Reading a nanobody interface on a Gordonia transposase, swap by swap

The target is a transposase family protein from Gordonia alkanivorans, possibly a single domain of it. The binder is a 115-residue nanobody, numbered sequentially along its chain rather than by an antibody scheme.

Target sequence: MLKIENLVVLGVGVEDDDDGQLLVVSVRAKRGQDSRCPHCRRRRPGYDRSHHPRRWRHLDLGGMRCYLQGHIGRVDCSLHGVVTEHVPWARPAAKMTRRFDDTVAWLAA

Starting nanobody: QVQLQESGGGLVQAGGSLRLSCAVSGIDDDYYITYWYRQAPGKQRELVAIIFSSGLEAYADSAKGRFTISRDNTKNTVYLQMDNLKPEDTAVYYCNANHNYESYWGQGTQVTVSS

Structure prediction before any mutation:
Amino acid sequence: MLKIENLVVLGVGVEDDDDGQLLVVSVRAKRGQDSRCPHCRRRRPGYDRSHHPRRWRHLDLGGMRCYLQGHIGRVDCSLHGVVTEHVPWARPAAKMTRRFDDTVAWLAA
Amino acid sequence: QVQLQESGGGLVQAGGSLRLSCAVSGIDDDYYITYWYRQAPGKQRELVAIIFSSGLEAYADSAKGRFTISRDNTKNTVYLQMDNLKPEDTAVYYCNANHNYESYWGQGTQVTVSS
């Protein structure tokens, strides 16, 4: 439905902020795609998990701003140390989804 | 070509019920998200309810507990059941479909709730 690989939709909600209504889609990685080092992409033991969910700006849906929301943690990679786990729908440290970044780059070209 | 047609609006007394319908045509699959929006005179358009093709649904706070969105894929029709209507619900109600990140709008149907 969102057409994002390795993503499972857990729920949907509507929120309000100073700029109006927005859509929040709660997500997780598919089983087997979670707990991976972002550098070597191998599954690694979990180190911790964030208590608060993180959000990524996604493409607008139906004229509404849309965010993906999910809990992420760190893994203990034998090669790269304790690092934030790979997030299938976003580049490392990004505030936007991969789809959002790719769409903006295409329009700017 | 994608077309959305709303129906079921009208005049109703406070406390009453209405069921809106949105017939969707021109989309070859079932993989579209459907929204109900409303706009009262002098106000910004606001989301009322959303239903994903998976059946996941969400509601604005103003609609929770009173309105129910549903979808019948055999008829390509989305419904908004509105119960315990209040004068504040008076607005033009629009359906919207999002398919492959493209948005399509209906023409709207007037709902008027008298006291």
């Amino acid at each position: 439905m969102l057409k994002i690989e390795n993503l499972v939709v857990l729920g949907v909600g509507v929120e309000d902020d100073d700029d109006g209504q927005l859509l929040v889609v709660s997500v997780r990685a598919k089983r087997g795609q979670d707990s991976r080092c972002p550098h070597c992409r191998r599954r690694r033991p979990g180190y911790d998990r964030s208590h608060h969910p993180r959000r990524w700006r996604h493409l607008d849906l139906g004229g509404m701003r849309c965010y993906l929301q999910g809990h992420i943690g760190r893994v203990d990679c034998s090669l790269h140390g304790v690092v934030t786990e790979h997030v299938p729908w976003a580049r490392p440290a990004a505030k936007m989804t991969r789809r959002f970044d790719d769409t903006v780059a295409w329009l700017a070209a | 070509q994608v077309q959305l047609q709303e129906s079921g609006g009208g005049l109703v007394q406070a406390g009453g019920s209405l069921r809106l319908s949105c017939a969707v045509s021109g989309i070859d699959d079932d993989y579209y998200i459907t929204y109900w929006y409303r706009q009262a005179p002098g106000k910004q358009r606001e989301l009322v309810a959303i239903i994903f093709s998976s059946g996941l649904e969400a509601y604005a706070d103003s609609a929770k507990g009173r309105f129910t969105i549903s979808r019948d894929n055999t008829k390509n029709t989305v419904y908004l059941q509105m119960d315990n209507l209040k004068p504040e619900d008076t607005a033009v109600y629009y359906c919207n479909a999002n398919h492959n990140y493209e948005s399509y709008w209906g023409q709207g149907t007037q709902v008027t709730v008298s006291s």

The site takes in the target's N-terminus (M1 to K3), a largely nonpolar strand surface (V9 to V14, L23, V25), the loop from H58 to M64, and helix residue R99. All structures and binding effects here are computed, not measured. Swaps are always in the binder, and each variant is built on and compared with the best design so far, the current lead.

We begin with Y to F at position 35 in CDR1, where tyrosine rests against target L61 and G62 and hydrogen-bonds to their backbone. With this swap, predicted affinity rises, and the variant becomes the current lead. F35 gives up the hydrogen bonding, keeps both neighbors and reaches target M64. A buried hydroxyl must repay the cost of shedding water, and this one probably does not.

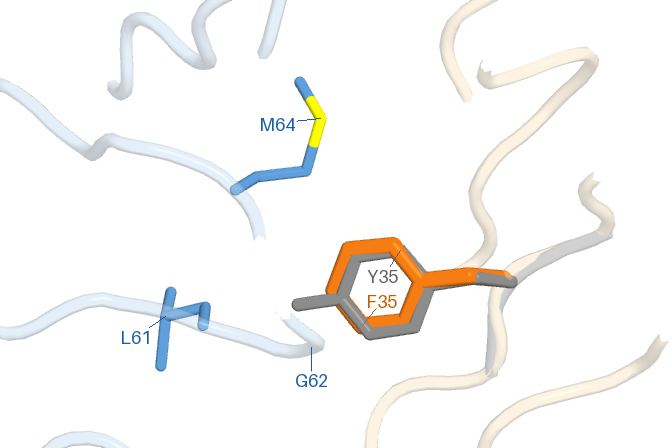
Y to F at position 35 beside target L61, G62 and M64, with the old side chain gray, the new one orange and target residues blue. Here and below, any dashes link polar atoms that lie close in one sampled model; the text follows the consensus of the predictions, so the two can differ.

Next come F to L at position 52, E to F at 57 and N to S at 96. In the current lead, F52 touches target V12 and V104, E57 grazes V12, and N96 meets G62. The swaps greatly reduce predicted affinity. L52 keeps only V12, F57 adds nothing, and S96 lets go, while binder F35 and N98 lose M64 and G62, respectively. A looser hold on the loop may be responsible.

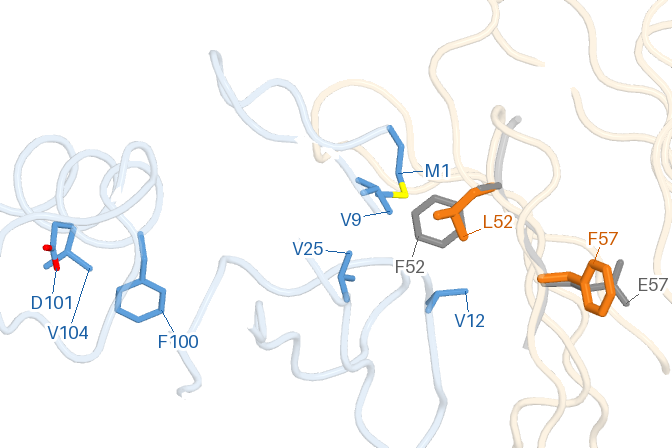
F to L at 52 and E to F at 57, with target V9, V12 and V104.

Take Y to R at position 32, L to I at 56 and A to R at 58. The old residues brush target M1, touch G11, and lie against V12 and G13, respectively. Given these swaps, the variant is expected to fall far short of the current lead. No reliable bound arrangement emerges, so there are no contacts to interpret. Arginine may be too large for position 58, but that is a guess.

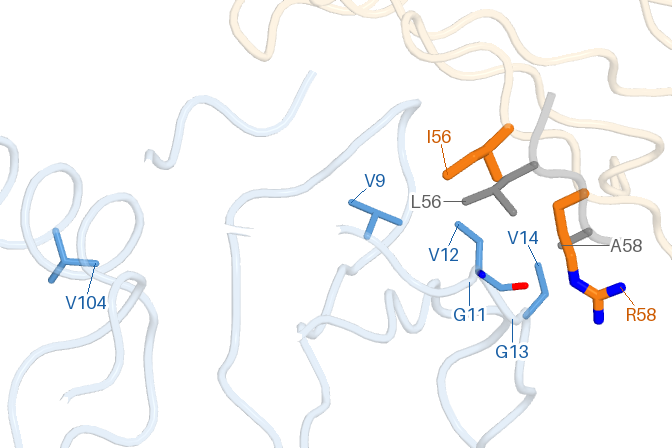
A to R at 58 and L to I at 56, with target G11, V12 and G13.

Another variant pairs F to L at position 52 with S to T at 53 and L to S at 56. F52 contacts target V12 and V104, S53 skims A105, and L56 contacts G11. Predicted affinity holds steady, and the lead stays. L52 meets M1 and V12, T53 brushes M1, and S56 hydrogen-bonds to the V12 backbone, perhaps offsetting lost packing. Leucine at 52 can evidently be tolerated.

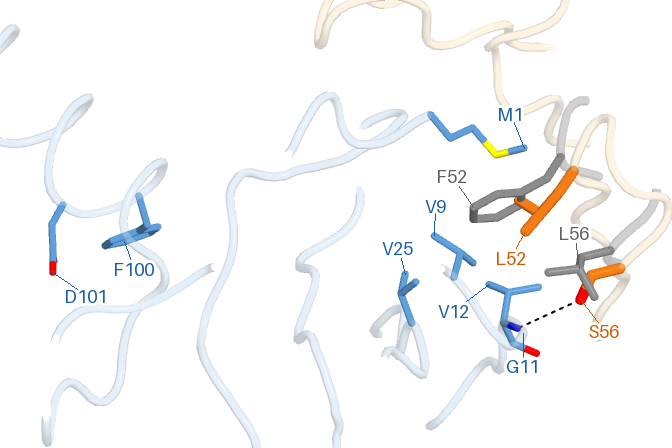
F to L at 52 and L to S at 56, with target M1, G11 and V12.

Now consider A to M at position 58 alone, where the CDR2 methyl group sits against target V12 and G13. The swap reduces predicted affinity. M58 reaches V12 and V14, but the binder shifts and its I50 leaves target L23. Even the separation of two like charges, binder D61 and target D16, does not compensate. There seems to be little room here for a long side chain.

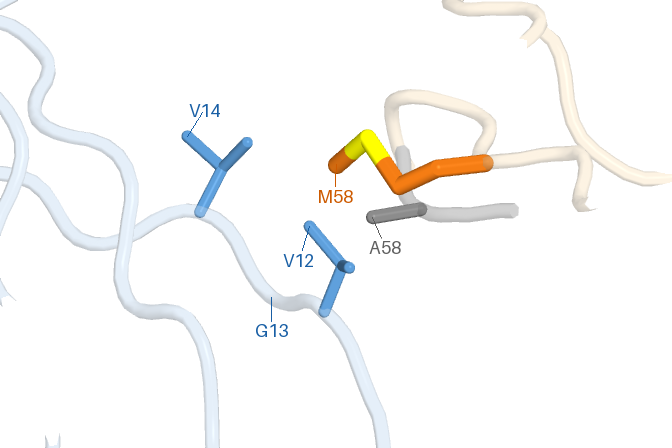
A to M at 58, with target V12, G13 and V14.

Nearby, I to F at position 50 replaces a CDR2 residue that touches target L23. The variant is expected to roughly equal the current lead and is not kept. F50 spreads across V12, G13, V14 and L23, and binder L56 gains V12, but binder F35 loses M64. Gains on the strand may be cancelled at the loop.

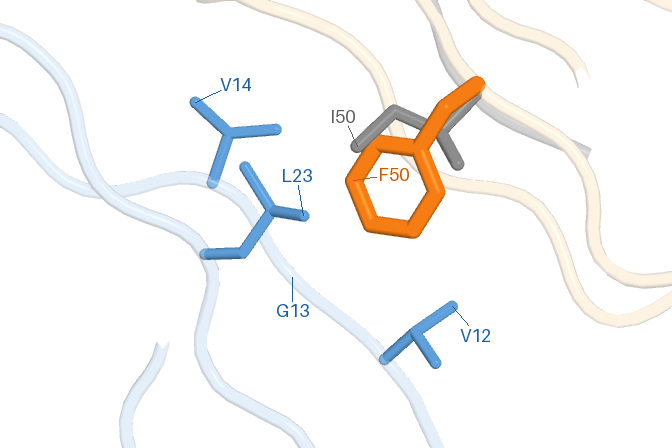
I to F at 50, with target V12, G13, V14 and L23.

I to G at position 50 comes with F to L at 52, altering the residues that meet target L23 and the V12 and V104 pair. Predicted affinity falls. G50 has no lasting contact, L52 touches M1 and V12, and binder F35 and N98 again lose M64 and G62. Since L52 was tolerated earlier, a cavity at 50 is the likelier cause.

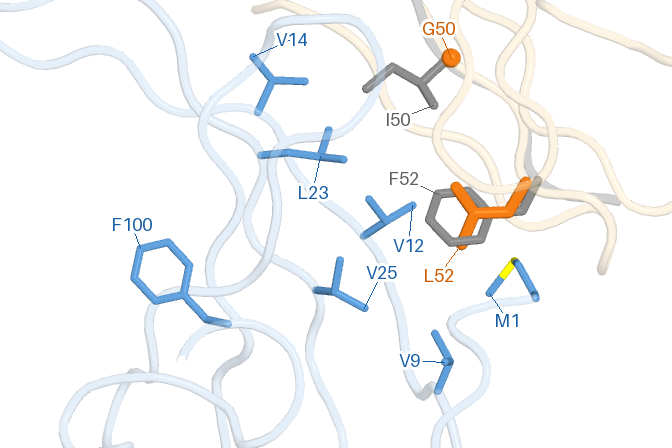
I to G at 50 and F to L at 52, with target M1, V12 and L23.

Next are F to M at position 52, which contacts target V12 and V104, and N to D at 100, a CDR3 residue that grazes target K3. Together they enhance predicted affinity, giving a new lead. M52 lies against M1 and V12, D100 forms a salt bridge with K3, and binder I50 gains V12. A flexible nonpolar chain and a complementary charge are both plausible contributors, and we cannot divide the credit.

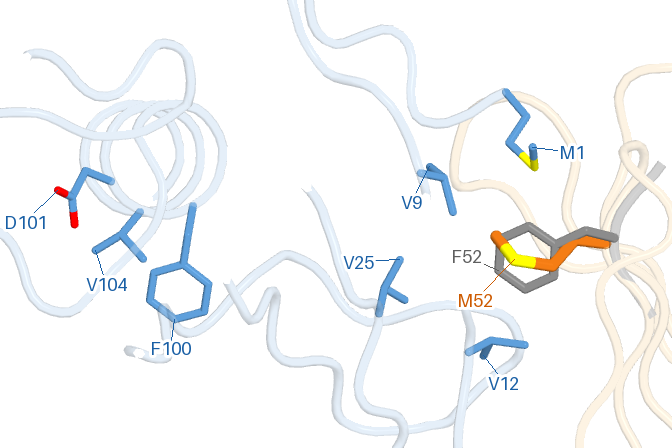
F to M at 52, with target M1, V9, V12 and V104.

Now take D to H at position 30, Y to D at 31 and A to G at 58. Neither CDR1 residue has a stable contact, while A58 touches target V12 and G13. This variant is expected to surpass the current lead, and all three swaps carry forward. H30 remains unengaged, but D31 meets M1 and forms a salt bridge with K3. G58 only skims V12 and V14, while binder L56 gains V9 and L10 and binder F35 loses M64. The added charge pairing may help, as may a closer approach of CDR2 to the strand.

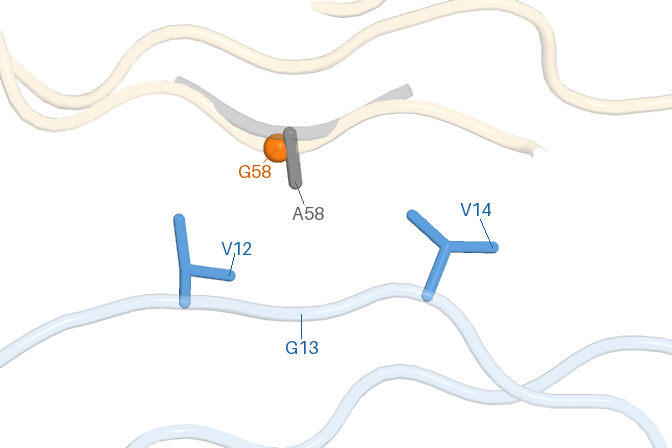
A to G at 58, with target V12, G13 and V14.

S to H at position 54 is combined with Y to F at 101. S54 brushes target M1. Y101 nestles among L2, H58, L59, L61 and R99, hydrogen-bonding to H58 and the L2 backbone. Predicted affinity falls. H54 rests on M1 and binder D31 bonds to its backbone, but F101 touches only K3, L59 and R99, without hydrogen bonds. Unlike the hydroxyl at 35, this one seems to hold its ring in place.

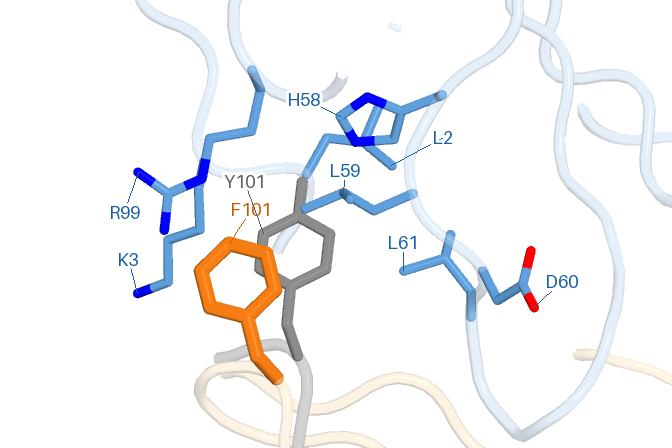
Y to F at 101, with target L2, H58, L59, L61 and R99.

Consider G to E at position 58, N to Q at 96 and S to Y at 103. G58 skims target V12 and V14, N96 touches G62, and S103 lies lightly by G62 and G63. The swaps sharply reduce predicted affinity. E58 presses on V12 and G13, Q96 hydrogen-bonds to the G62 backbone, and Y103 covers G62 and G63. Yet binder D31 loses its salt bridge and binder M52 loses V9. The added bulk may push the binder out of register.

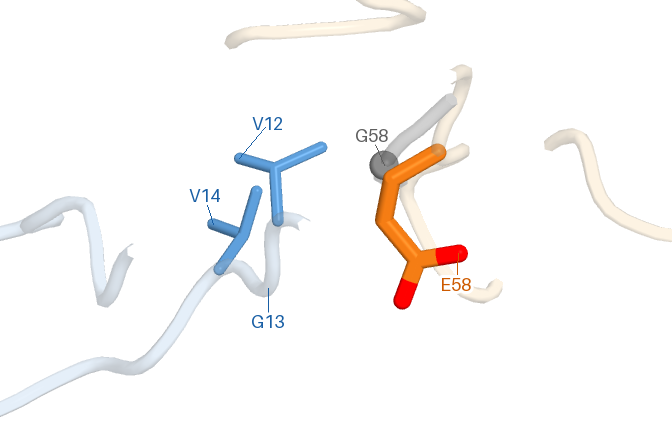
G to E at 58, with target V12, G13 and V14.

F to V at position 35 comes with N to L at 98. Both old residues touch target L61 and G62, and F35 also reaches L23. The variant is expected to fall short of the current lead. V35 has no dependable contact and L98 keeps only L61. Binder I33 and N96 also leave the loop, and the D31 salt bridge goes. Valine is probably too short to do the ring's job.

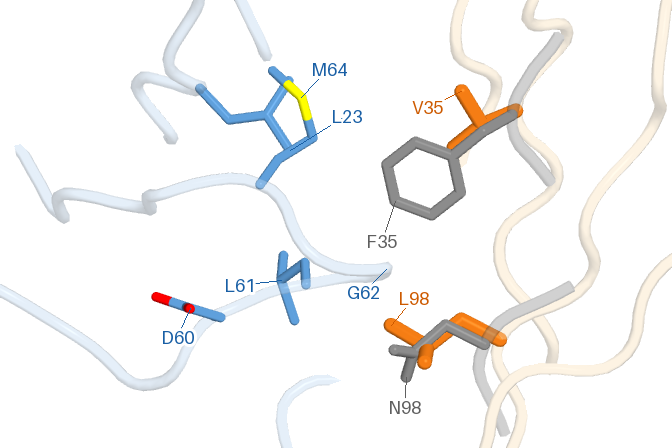
F to V at 35 and N to L at 98, with target L23, L61 and G62.

F to Y at position 35 restores the starting residue where the ring now meets target L23, L61 and G62. Predicted affinity falls. Y35 hydrogen-bonds to the G62 backbone but loses L23 and L61, and binder I33, N96 and N98 each lose contact with part of the loop. The hydroxyl apparently buys its bond at the expense of the surrounding fit.

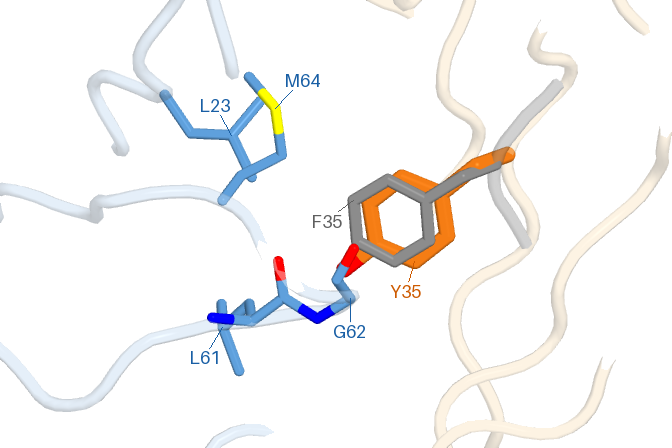
F to Y at 35, with target L23, L61, G62 and M64.

Next come S to H at position 54, L to S at 56 and N to D at 98. S54 brushes target M1, L56 lies along V9 to G11, and N98 touches L61 and G62. The combination is predicted to be neutral for affinity, so the lead stays. S56 keeps only G11, but H54 meets M1 and V9, and D98 adds a hydrogen bond to the G62 backbone. Gains and losses seem to balance. That H54 is tolerated here strengthens the suspicion that the earlier loss came from F101.

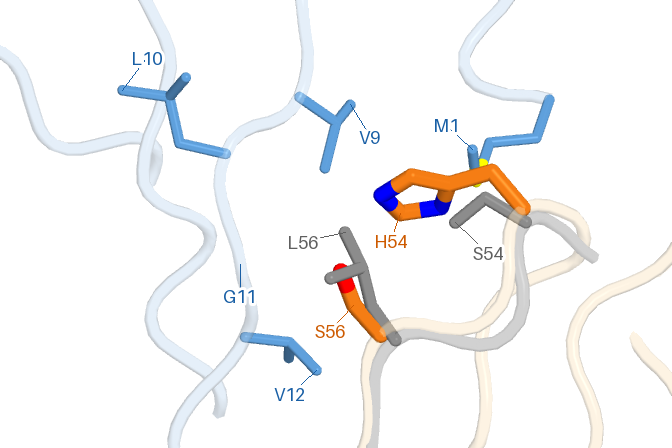
L to S at 56 and S to H at 54, with target M1, V9, L10 and G11.

Another variant carries Y to G at position 59, D to R at 100 and Y to V at 101. Y59 grazes target V14, D100 pairs with K3, and Y101 sits between L2 and the loop. It is expected to fall well short of the current lead. G59 still grazes V14, R100 merely brushes M1, and V101 disengages. Binder D31 and M52 lose M1, and binder I33 loses L61. A positive charge near K3 and the missing ring probably both hurt.

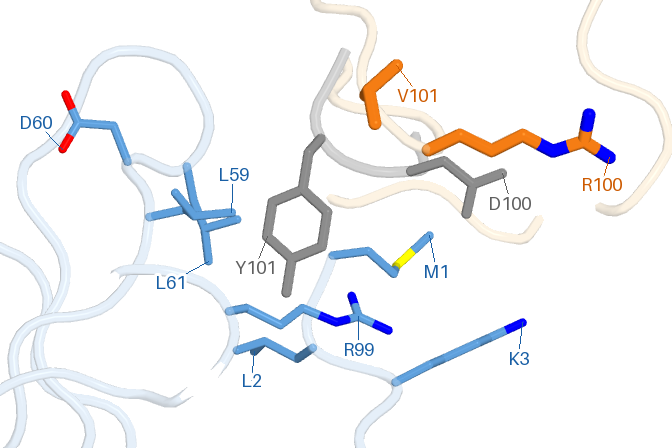
D to R at 100 and Y to V at 101, with target L2, K3, L59 and R99.

Now take F to Y at position 35, M to F at 52 and Y to G at 101. F35 touches target L23, L61 and G62, M52 touches M1, V9 and V12, and Y101 bonds to L2 and H58. Predicted affinity drops steeply. Y35 bonds to the loop backbone, F52 meets V12 and L61, and G101 holds nothing. Binder D31 loses M1 and K3, and binder Y37 loses its bond to G62. Removing the ring at 101 likely compounds the known cost of Y35.

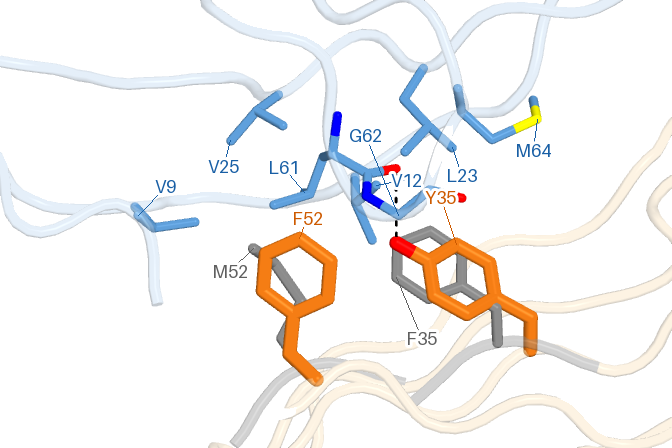
M to F at 52 and F to Y at 35, with target V12, L23, L61 and G62.

D to Y at position 31 is paired with N to S at 96. D31 touches target M1 and pairs with K3, while N96 meets G62. The swaps reduce predicted affinity. Y31 keeps M1 but cannot form the salt bridge, and S96 again lets go. Binder N98 leaves the loop and binder M52 leaves M1. Either the lost charge or the shortened side chain could be responsible.

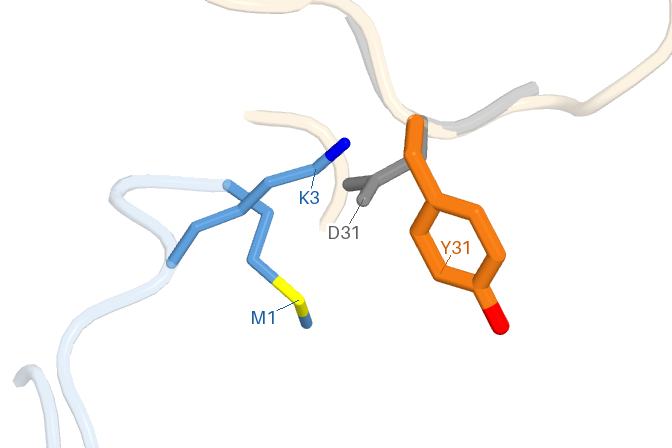
D to Y at 31, with target M1 and K3.

Consider F to T at position 35, whose ring meets target L23, L61 and G62, with S to F at 53, which brushes M1. The variant is expected to trail the current lead. T35 makes no persistent contact, F53 still only brushes M1, and binder N96 and N98 lose G62. As with valine, a small branched residue seems unable to support this patch.

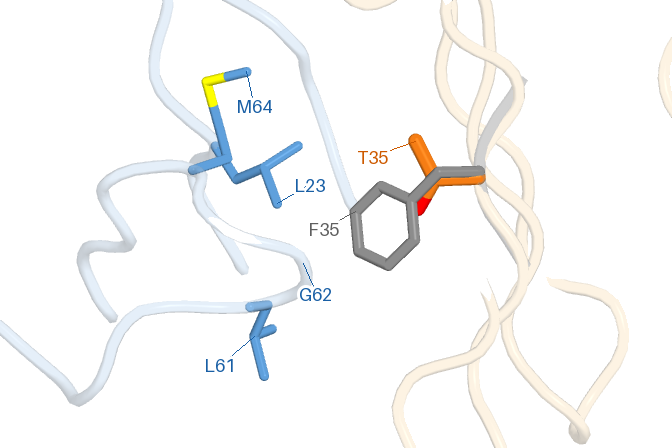
F to T at 35, with target L23, L61, G62 and M64.

M to Y at position 52 changes the residue lying against target M1, V9 and V12. With this single swap, predicted affinity falls sharply. Y52 keeps those neighbors and adds V25. Binder D31 trades packing against M1 for a backbone hydrogen bond, and binder N98 loses G62. These contacts hardly explain so large a loss, though a rigid ring with a polar tip may suit this nonpolar patch poorly.

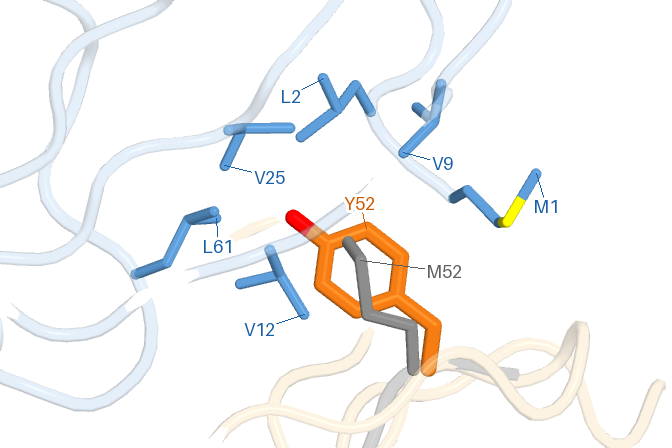
M to Y at 52, with target M1, V9, V12 and V25.

The best design overall carries H30, D31, F35, M52, G58 and D100. It is predicted to bind far better than the starting nanobody, and its interface is modelled with confidence.

Final nanobody: QVQLQESGGGLVQAGGSLRLSCAVSGIDDHDYITFWYRQAPGKQRELVAIIMSSGLEGYADSAKGRFTISRDNTKNTVYLQMDNLKPEDTAVYYCNANHDYESYWGQGTQVTVSS

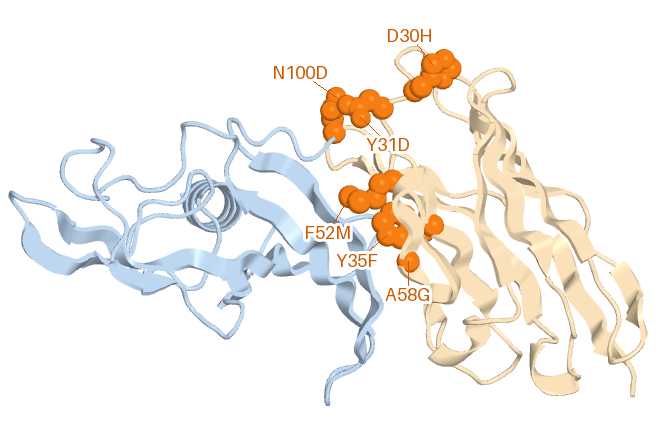
The whole final complex, with the target pale blue, the binder pale orange and side chains that differ from the start as orange spheres.

What does this target want? At its loop around L61 and G62, the predictions favor phenylalanine at binder position 35, the only residue whose benefit is shown in isolation. Binder I33, Y37, N96 and N98 surround it, and framework L47 meets target V14 and M64. They favor tyrosine at 101, with both ring and hydroxyl, between target L2 and H58, and acidic residues at 31 and 100 facing target K3. Along the strands they favor a sizable nonpolar residue at 50, methionine at 52, and glycine or alanine at 58, while 54 and 56 are more forgiving.

The predictions argue against tyrosine at 35 or 52 and long side chains at 58. Less directly, since these came with other swaps, they argue against small residues at 35, 50, 96 or 101 and a positive charge at 100. Judge each new contact or hydrogen bond by what it does to the rest of the interface.